# Side chains at the interface of a minibinder and a Paenibacillus Appr-1-p processing protein

Glycine was the most distinctive residue of this site, appearing three times in a row in a loop flanked by hydrophobic and charged side chains. The target was an Appr-1-p processing protein from Paenibacillus, or possibly one domain of it, and the binder was a 68-residue minibinder. All structures and binding outcomes here came from computation, not experiment.

Target sequence: MKECEPLLLALRGVFVHEVTGDLLEAKELVIGQQVNCLGIMGGGLAKYIKEKYPIVFKEYVALCEVDPKGRSLMGHCQWVEVKEDIVEENDTLFVYPENEGKIVKIVANLFGQHEIGTDRKRTEEAFLWKALEAMKEKAKKKGYSCALPYELGSRLGGGDWSEILGIIKEVFHDYPVTIYRLPM

Starting binder sequence: MSEEEEEEFEELVELFLEELDDEELERLAKRAPDPEEQRRVIRELVEDEDEEARREFERRLEEKREAQ

Predicted structure:
């Protein structure tokens, strides 16, 4: 199925648009996900990203261990580049120097799940806003395409997708992002 | 919150913990070694799950209840 290019939609003033599809198969180079500050990817999208891109989980845990209470991480956008692996051909091991491989995906870990013991609802949205701004600015600087999951930041305890969608539209008022919604 | 809602939430917490690997469980224990703090942290983690995760946990909870 052919979709409109995000830049063509932006020329018509449409920066945020939704498609039906799996974010893990997104054609966009940068995909964003909300993460906690504890180093736990226990469910939903985060668990699937951990399984598909183990380096993303490794880097995420390492960052969380530097600040175990997570106070400096709230609002941070951790930019994790996923690169081609080392290959072996005809009993010869070709070792590619780190950071010279082709980037095949970038996962932006958006630290919007608040630190322990704070006003969770209010703090969470402000920090997610800050992390999304950082994601957009990093992608815009490089010209990289962006994708986010449908219902980003919504949660069992009262997250409101309409408010978070409003934040996404405010952040991405000048740069495209595709929202991926799984089929019903 | 009613007793029924609290009981259902506790079941969701149990399902969430089943999804964690041993390293994640160790990090949780180190992060919140006090049992009351640990329970609060787990509740916050479950409350922060996205809608897809919540639907999956609720579906599994129904399966567990039918298998009683």
């Amino acid at each position: 199925m052919k979709e409109c290019e995000p830049l063509l939609l932006a020329l018509r003033g449409v920066f945020v648009h939704e498609v039906t599809g799996d974010l893990l198969e997104a054609k966009e180079l940068v995909i964003g996900q909300q993460v906690n500050c504890l180093g736990i990817m226990g469910g939903g999208l985060a668990k699937y990203i951990k399984e598909k891109y183990p380096i993303v989980f490794k880097e995420y845990v390492a960052l969380c261990e530097v600040d175990p209470k997570g106070r400096s991480l709230m609002g941070h956008c951790q930019w994790v580049e996923v690169k081609e692996d080392i290959v072996e051909e005809n009993d010869t091991l070709f070792v590619y120097p780190e950071n010279e491989g082709k980037i095949v995906k970038i996962v932006a870990n958006l630290f919007g799940q608040h630190e322990i013991g704070t006003d969770r609802k209010r703090t969470e949205e402000a920090f997610l806003w800050k992390a999304l701004e950082a994601m957009k600015e990093k992608a815009k600087k490089k010209g990289y395409s962006c994708a986010l999951p449908y219902e980003l930041g919504s949660r069992l305890g009262g997250g409101d997708w309409s408010e978070i969608l409003g934040i996404i539209k405010e952040v991405f008022h000048d740069y495209p992002v595709t929202i991926y919604r799984l089929p019903m | 919150m009613s007793e029924e809602e609290e009981e259902e939430f506790e079941e969701l917490v149990e399902l969430f913990l089943e999804e964690l690997d041993d390293e994640e469980l160790e990090r949780l224990a180190k992060r919140a070694p006090d049992p009351e703090e640990q329970r609060r942290v787990i509740r916050e983690l479950v409350e922060d799950e996205d809608e897809e995760a919540r639907r999956e946990f609720e579906r599994r909870l129904e399966e567990k209840r039918e298998a009683q």

The starting design had no reliably predicted position on the target. Each step made one or two substitutions in the binder and compared the result with the running best.

## 1. Glu52→Phe

Glu52→Phe, in the binder's fourth helix, was predicted to stabilize the complex greatly and became the running best. A defined pose emerged, with the new ring against target Leu24, Gly44, Leu45, Tyr48 and Leu182. This largely nonpolar patch probably suited an aromatic ring much better than a carboxylate, which is costly to remove from water.

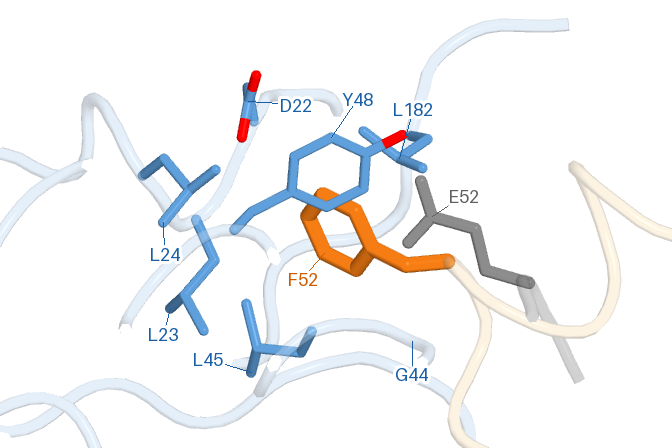
Glu52→Phe among target Leu24, Gly44, Leu45, Tyr48 and Leu182, with the old side chain gray, the new one orange and target residues blue. Each close-up shows one of several predicted models, with close polar atoms joined by dashes; the text follows the consensus of the predictions, so the two can differ.

## 2. Asp50→His

Asp50→His ranked far lower and was discarded. In the loop before the fourth helix, the aspartate had rested against target Gly44 and Leu45 and hydrogen-bonded to the latter's backbone. With histidine, the binder could no longer be placed with confidence. A bulkier, mostly neutral ring may have fitted poorly in a space that suited a short acid.

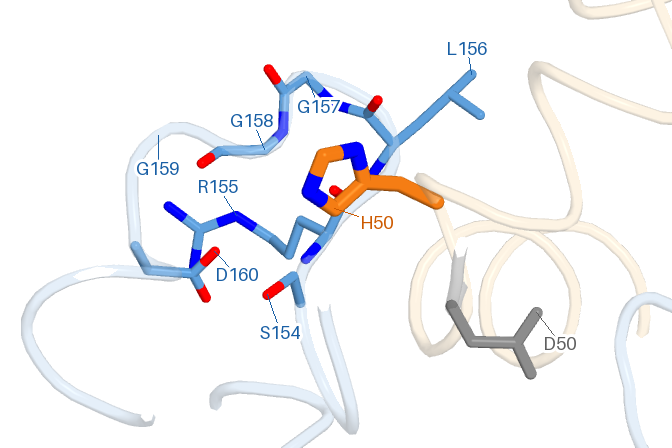
Asp50→His, laid onto the earlier design's pose, near the target stretch from Ser154 to Asp160.

## 3. Glu19→Leu

Predicted binding was essentially unchanged by Glu19→Leu in the first helix, so the running best stayed. A salt bridge to target Lys47 gave way to packing against that lysine and Gly43, plus a hydrogen bond from the binder's backbone to the lysine. Contacts elsewhere were both gained and lost. The salt bridge appeared replaceable, as solvent-exposed ion pairs often are.

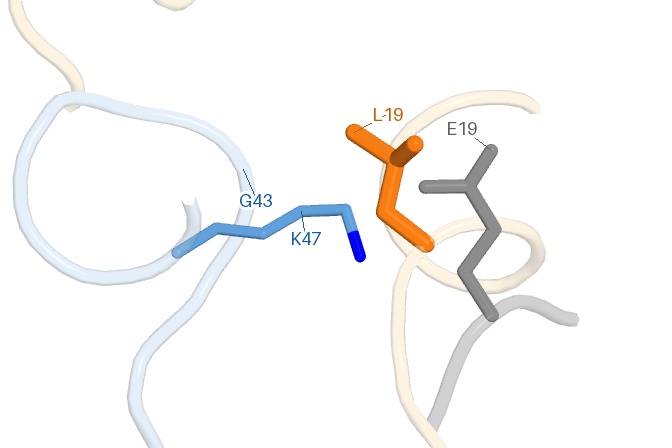
Glu19→Leu beside target Gly43 and Lys47.

## 4. Phe16→Pro and Glu19→Met

Together, Phe16→Pro and Glu19→Met made a much poorer predicted binder and were dropped. Binder Phe16 had covered target Ile40, Gly42 and Gly43, and binder Glu19 had paired with target Lys47, but the variant had no dependable pose. Proline was the likelier cause, since it removed the ring and tends to disrupt helices, although neither substitution was tested alone.

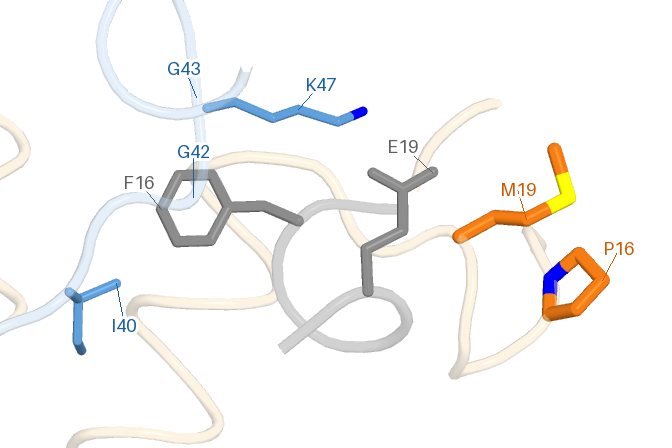
Phe16→Pro and Glu19→Met, laid onto the earlier design's pose, with target Ile40, Gly42, Gly43 and Lys47.

## 5. Arg31→His

The design carrying Arg31→His, in the second helix, ranked about level with the running best and was not kept. Histidine preserved the packing on target Leu38 and Pro68 and the hydrogen bond to the Pro68 backbone. The bond to the target's Cys37 backbone disappeared, while binder Arg27 gained one to the backbone of target Leu38, perhaps compensating.

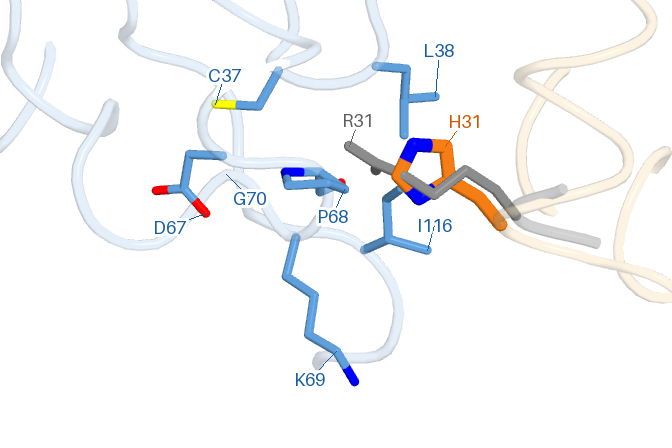
Arg31→His near target Cys37, Leu38 and Pro68.

## 6. Phe16→Leu and Arg55→Phe

Predicted affinity was lower with Phe16→Leu and Arg55→Phe, and neither was retained. Binder Leu16 reached target Gly42 but missed Ile40 and Gly43. In the fourth helix, binder Phe55 lay against target Leu182 and Met184, giving up the arginine's hydrogen bonds to the Leu182 and Pro183 backbone. Either loss could have outweighed the relief from having a positive charge near target Arg181.

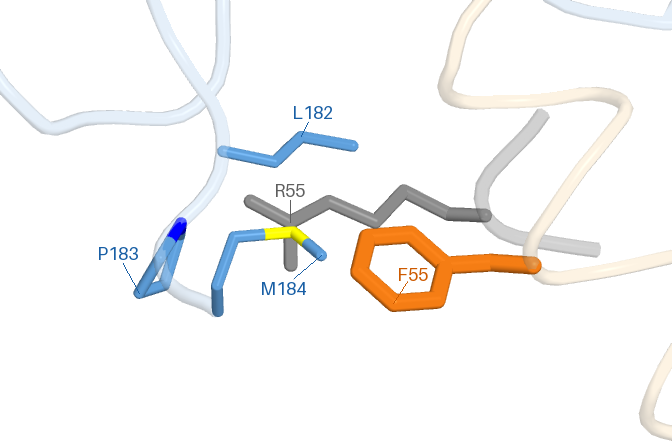
Arg55→Phe beside target Leu182, Pro183 and Met184.

## 7. Leu45→Phe

Leu45→Phe, in the third helix, was predicted to destabilize the complex and was set aside. The leucine had nestled against target Asn36, Leu38 and Ile40, whereas the ring lost Ile40. Binder Glu51 also came close to the like-charged target Glu151. A branched aliphatic side chain seemed to fit this spot better than a larger, flat one.

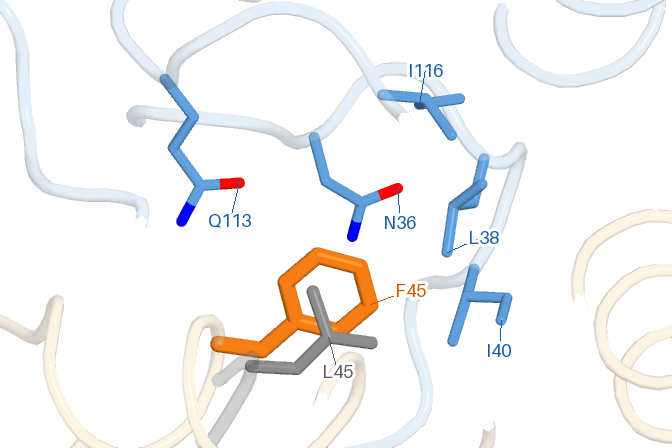
Leu45→Phe among target Asn36, Leu38, Ile40 and Gln113.

## 8. Ala53→Thr

Ala53→Thr improved predicted binding and became the running best. From the fourth helix, alanine had only grazed target Gly44 and Leu156. Threonine packed against Gly44 and hydrogen-bonded to the backbone of target Leu45, taking over both roles from binder Asp50, which now touched target Pro149. The binder's backbone also gained hydrogen bonds to target Gln113 and Gly153. A compact hydroxyl-bearing side chain plausibly suited the exposed backbone here.

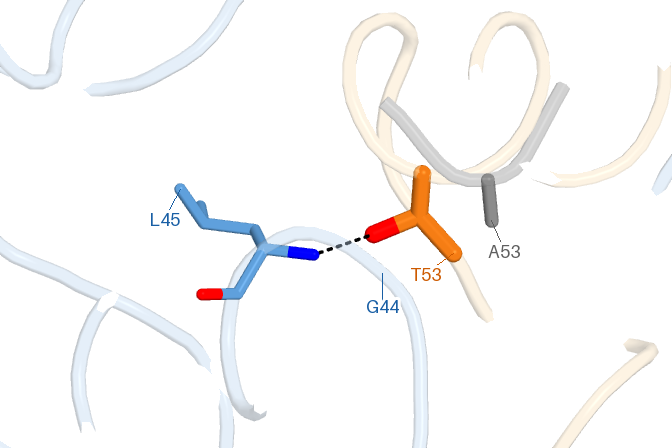
Ala53→Thr against target Gly44 and Leu45.

## 9. Phe9→Leu and Arg55→Tyr

The variant with Phe9→Leu and Arg55→Tyr ranked lower and went no further. In the first helix, binder Phe9 had leaned on target Leu156, which the smaller leucine scarcely reached. Binder Tyr55 kept contact with target Leu182 but lost the hydrogen bond to the Pro183 backbone. Both aromatic replacements of Arg55 thus lost backbone bonding, though each came with a second substitution that could explain the decline.

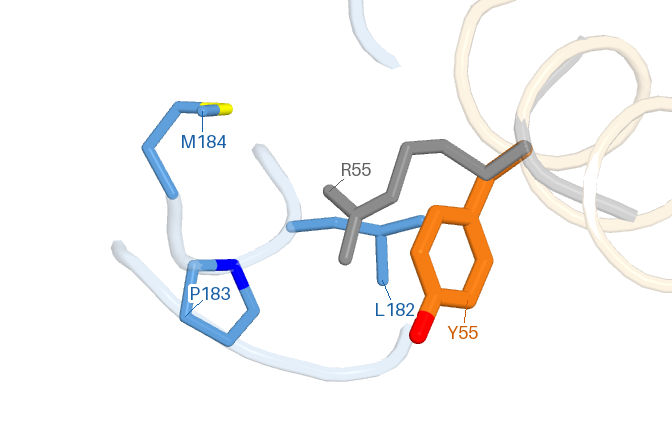
Arg55→Tyr next to target Leu182, Pro183 and Met184.

## 10. Glu47→Leu

Glu47→Leu, in the third helix, left predicted affinity about the same and was not adopted. The backbone-to-backbone hydrogen bond with target Leu156 survived. The salt bridge to target Arg155 was lost, but neighboring binder Asp48 formed one instead, suggesting that either acid could serve this arginine.

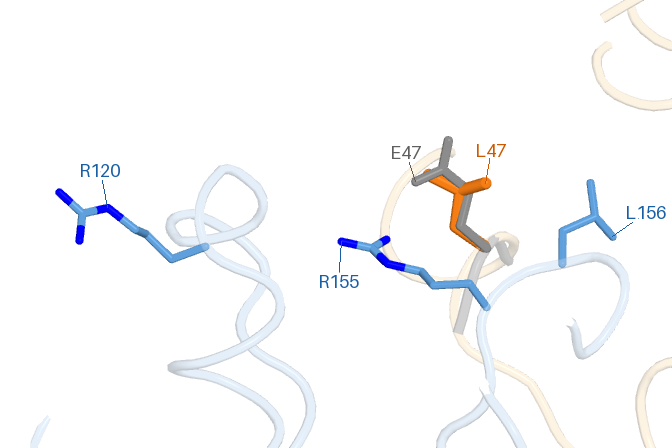
Glu47→Leu with target Arg120, Arg155 and Leu156.

## 11. Glu49→Ala and Glu56→Asp

Glu49→Ala and Glu56→Asp gave a better predicted binder, and both entered the running best. In the loop, binder Ala49 kept a backbone hydrogen bond with target Ser154, lost that with Gly153 and added packing on Leu156. In the fourth helix, binder Asp56 retained the glutamate's packing on target Gly44 and Tyr48 and its hydrogen bond to the tyrosine. Binder Asp48 also paired with target Arg155. The new nonpolar contact may have helped, but the two effects could not be separated.

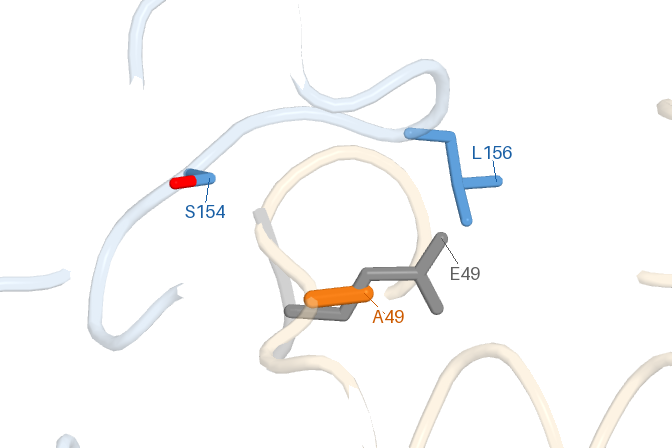
Glu49→Ala beside target Ser154 and Leu156.

## 12. Glu51→Gln

Predicted binding was sharply reduced by Glu51→Gln, which was rejected. At the start of the fourth helix, the glutamate had shared a backbone hydrogen bond with target Tyr150 and packed against Tyr150, Glu151, Arg181 and Leu182. Glutamine kept only the Leu182 packing and a hydrogen bond to that residue's backbone. The binder also lost links to target Glu65, Gln113 and Ser154. Since the two side chains are similar in shape, the negative charge may have helped position the binder.

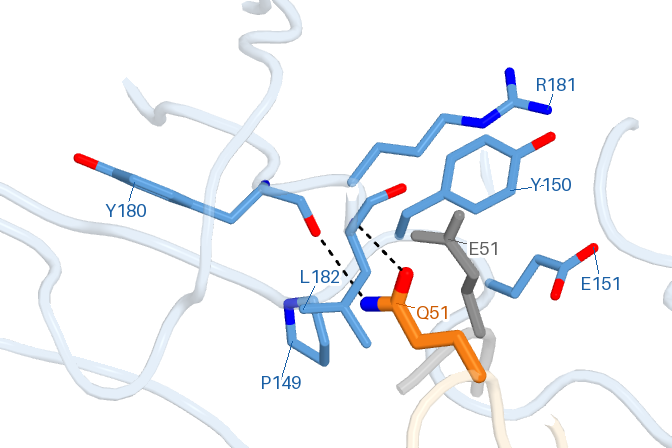
Glu51→Gln among target Tyr150, Glu151, Arg181 and Leu182.

## 13. Glu24→Leu and Asp56→Glu

Combining Glu24→Leu with Asp56→Glu was predicted to destabilize the complex severely, and the running best stood. No trustworthy pose remained. In the second helix, binder Glu24 had packed on target Ile40 and Phe57, hydrogen-bonded to the Met41 backbone and paired with Lys50. Leucine's side chain could supply neither polar interaction. Earlier designs had accommodated binder Glu56, so suspicion fell mainly on position 24.

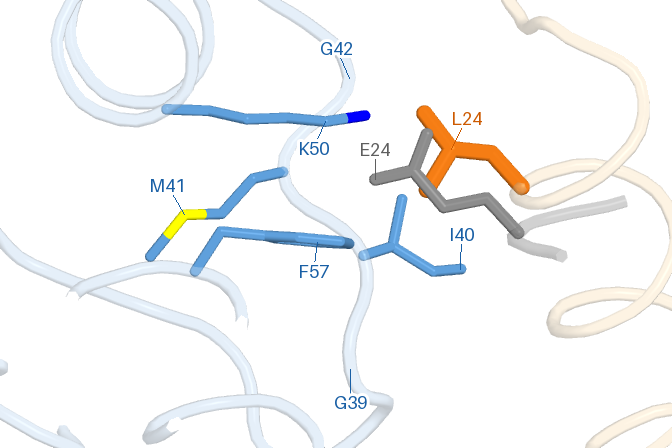
Glu24→Leu near target Ile40, Met41, Lys50 and Phe57.

## 14. Glu23→Asp and Glu24→Val

With Glu23→Asp and Glu24→Val, predicted affinity was far lower, and both were abandoned. Binder Glu23 had sat near the like-charged target Glu65, whereas Asp23 took over the salt bridge to target Lys50. Binder Val24 touched only target Ile40, and binder Phe16 slipped off Ile40 and Gly43. Preserving an ion pair was not enough, possibly because Glu24 had also provided reach and a hydrogen bond to the target backbone.

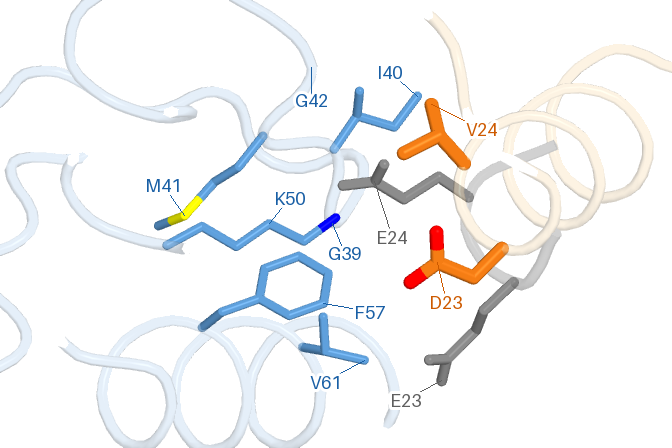
Glu23→Asp and Glu24→Val with target Ile40, Met41, Lys50 and Phe57.

## 15. Phe16→Tyr and Glu19→Gly

Phe16→Tyr with Glu19→Gly ranked higher and was carried forward. Binder Tyr16 preserved the ring's packing on target Ile40, Gly42 and Gly43 and added hydrogen bonds to the Ile40 and Gly42 backbone. Binder Gly19 replaced the salt bridge to target Lys47 with a hydrogen bond from its own backbone, while binder Asp48 gained a salt bridge to target Arg120. The tyrosine hydroxyl offered a plausible explanation, but its contribution was not isolated.

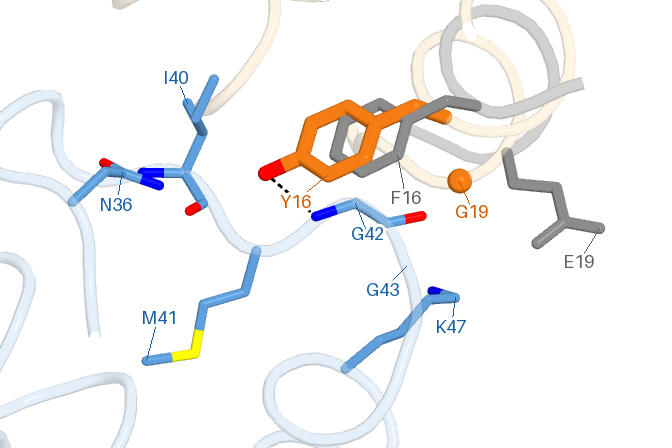
Phe16→Tyr and Glu19→Gly along target Ile40, Gly42, Gly43 and Lys47.

## 16. Glu51→Gln

Repeated on the new running best, Glu51→Gln yielded a poorer predicted binder and was not kept. This time glutamine retained the glutamate's contacts with target Tyr150, Glu151, Arg181 and Leu182, so local contacts did not explain the drop. Elsewhere, the binder lost hydrogen bonds to the backbone of target Ile40 and Gly44, and packing between binder Ala49 and target Leu156. The charge again appeared to matter, perhaps indirectly.

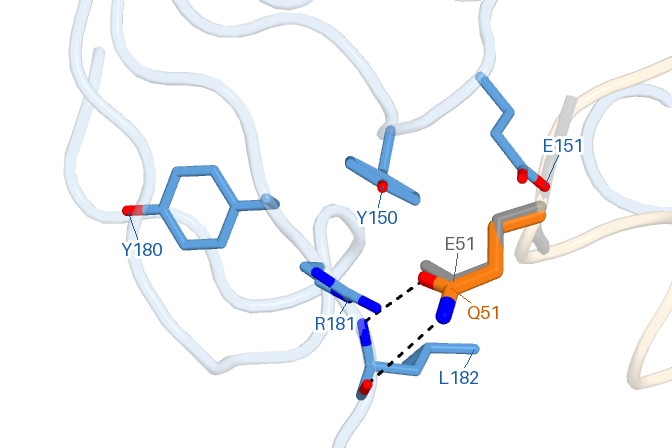
Glu51→Gln with target Tyr150, Glu151, Arg181 and Leu182.

## What this target wanted from a binder

The overall best design came from step 15. It carried Phe16→Tyr, Glu19→Gly, Glu49→Ala, Glu52→Phe, Ala53→Thr and Glu56→Asp, ranked far higher than the start and had a confidently predicted interface.

Final binder sequence: MSEEEEEEFEELVELYLEGLDDEELERLAKRAPDPEEQRRVIRELVEDADEFTRRDFERRLEEKREAQ

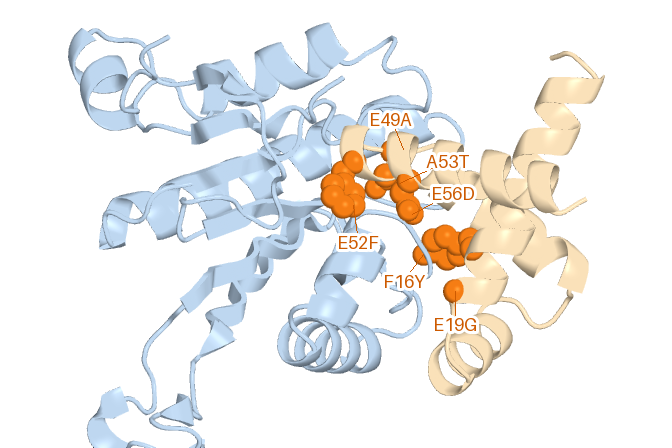
The whole final complex, with the target pale blue, the binder pale orange and side chains that differ from the start shown as orange spheres.

The predictions favored an aromatic anchor at binder position 52, in the hydrophobic patch of target Leu24, Leu45, Tyr48 and Leu182. Around the glycine-rich loop, they favored side chains that both packed and hydrogen-bonded to the target backbone: binder Thr53 and, with less direct evidence, Tyr16 and Glu24. They also preferred glutamate at binder position 51 and leucine at 45. Binder Ala49 and Asp56 were supported only as a pair, while positions 19, 31 and 47 each tolerated a substitution.

The predictions argued against histidine at binder position 50, phenylalanine at 45 and glutamine at 51. Paired substitutions also cautioned against losing the rings at 9 and 16, putting nonpolar residues at 24, or exchanging Arg55 for an aromatic. Overall, the models favored covering the target's nonpolar patches while supplying polar partners for its exposed backbone.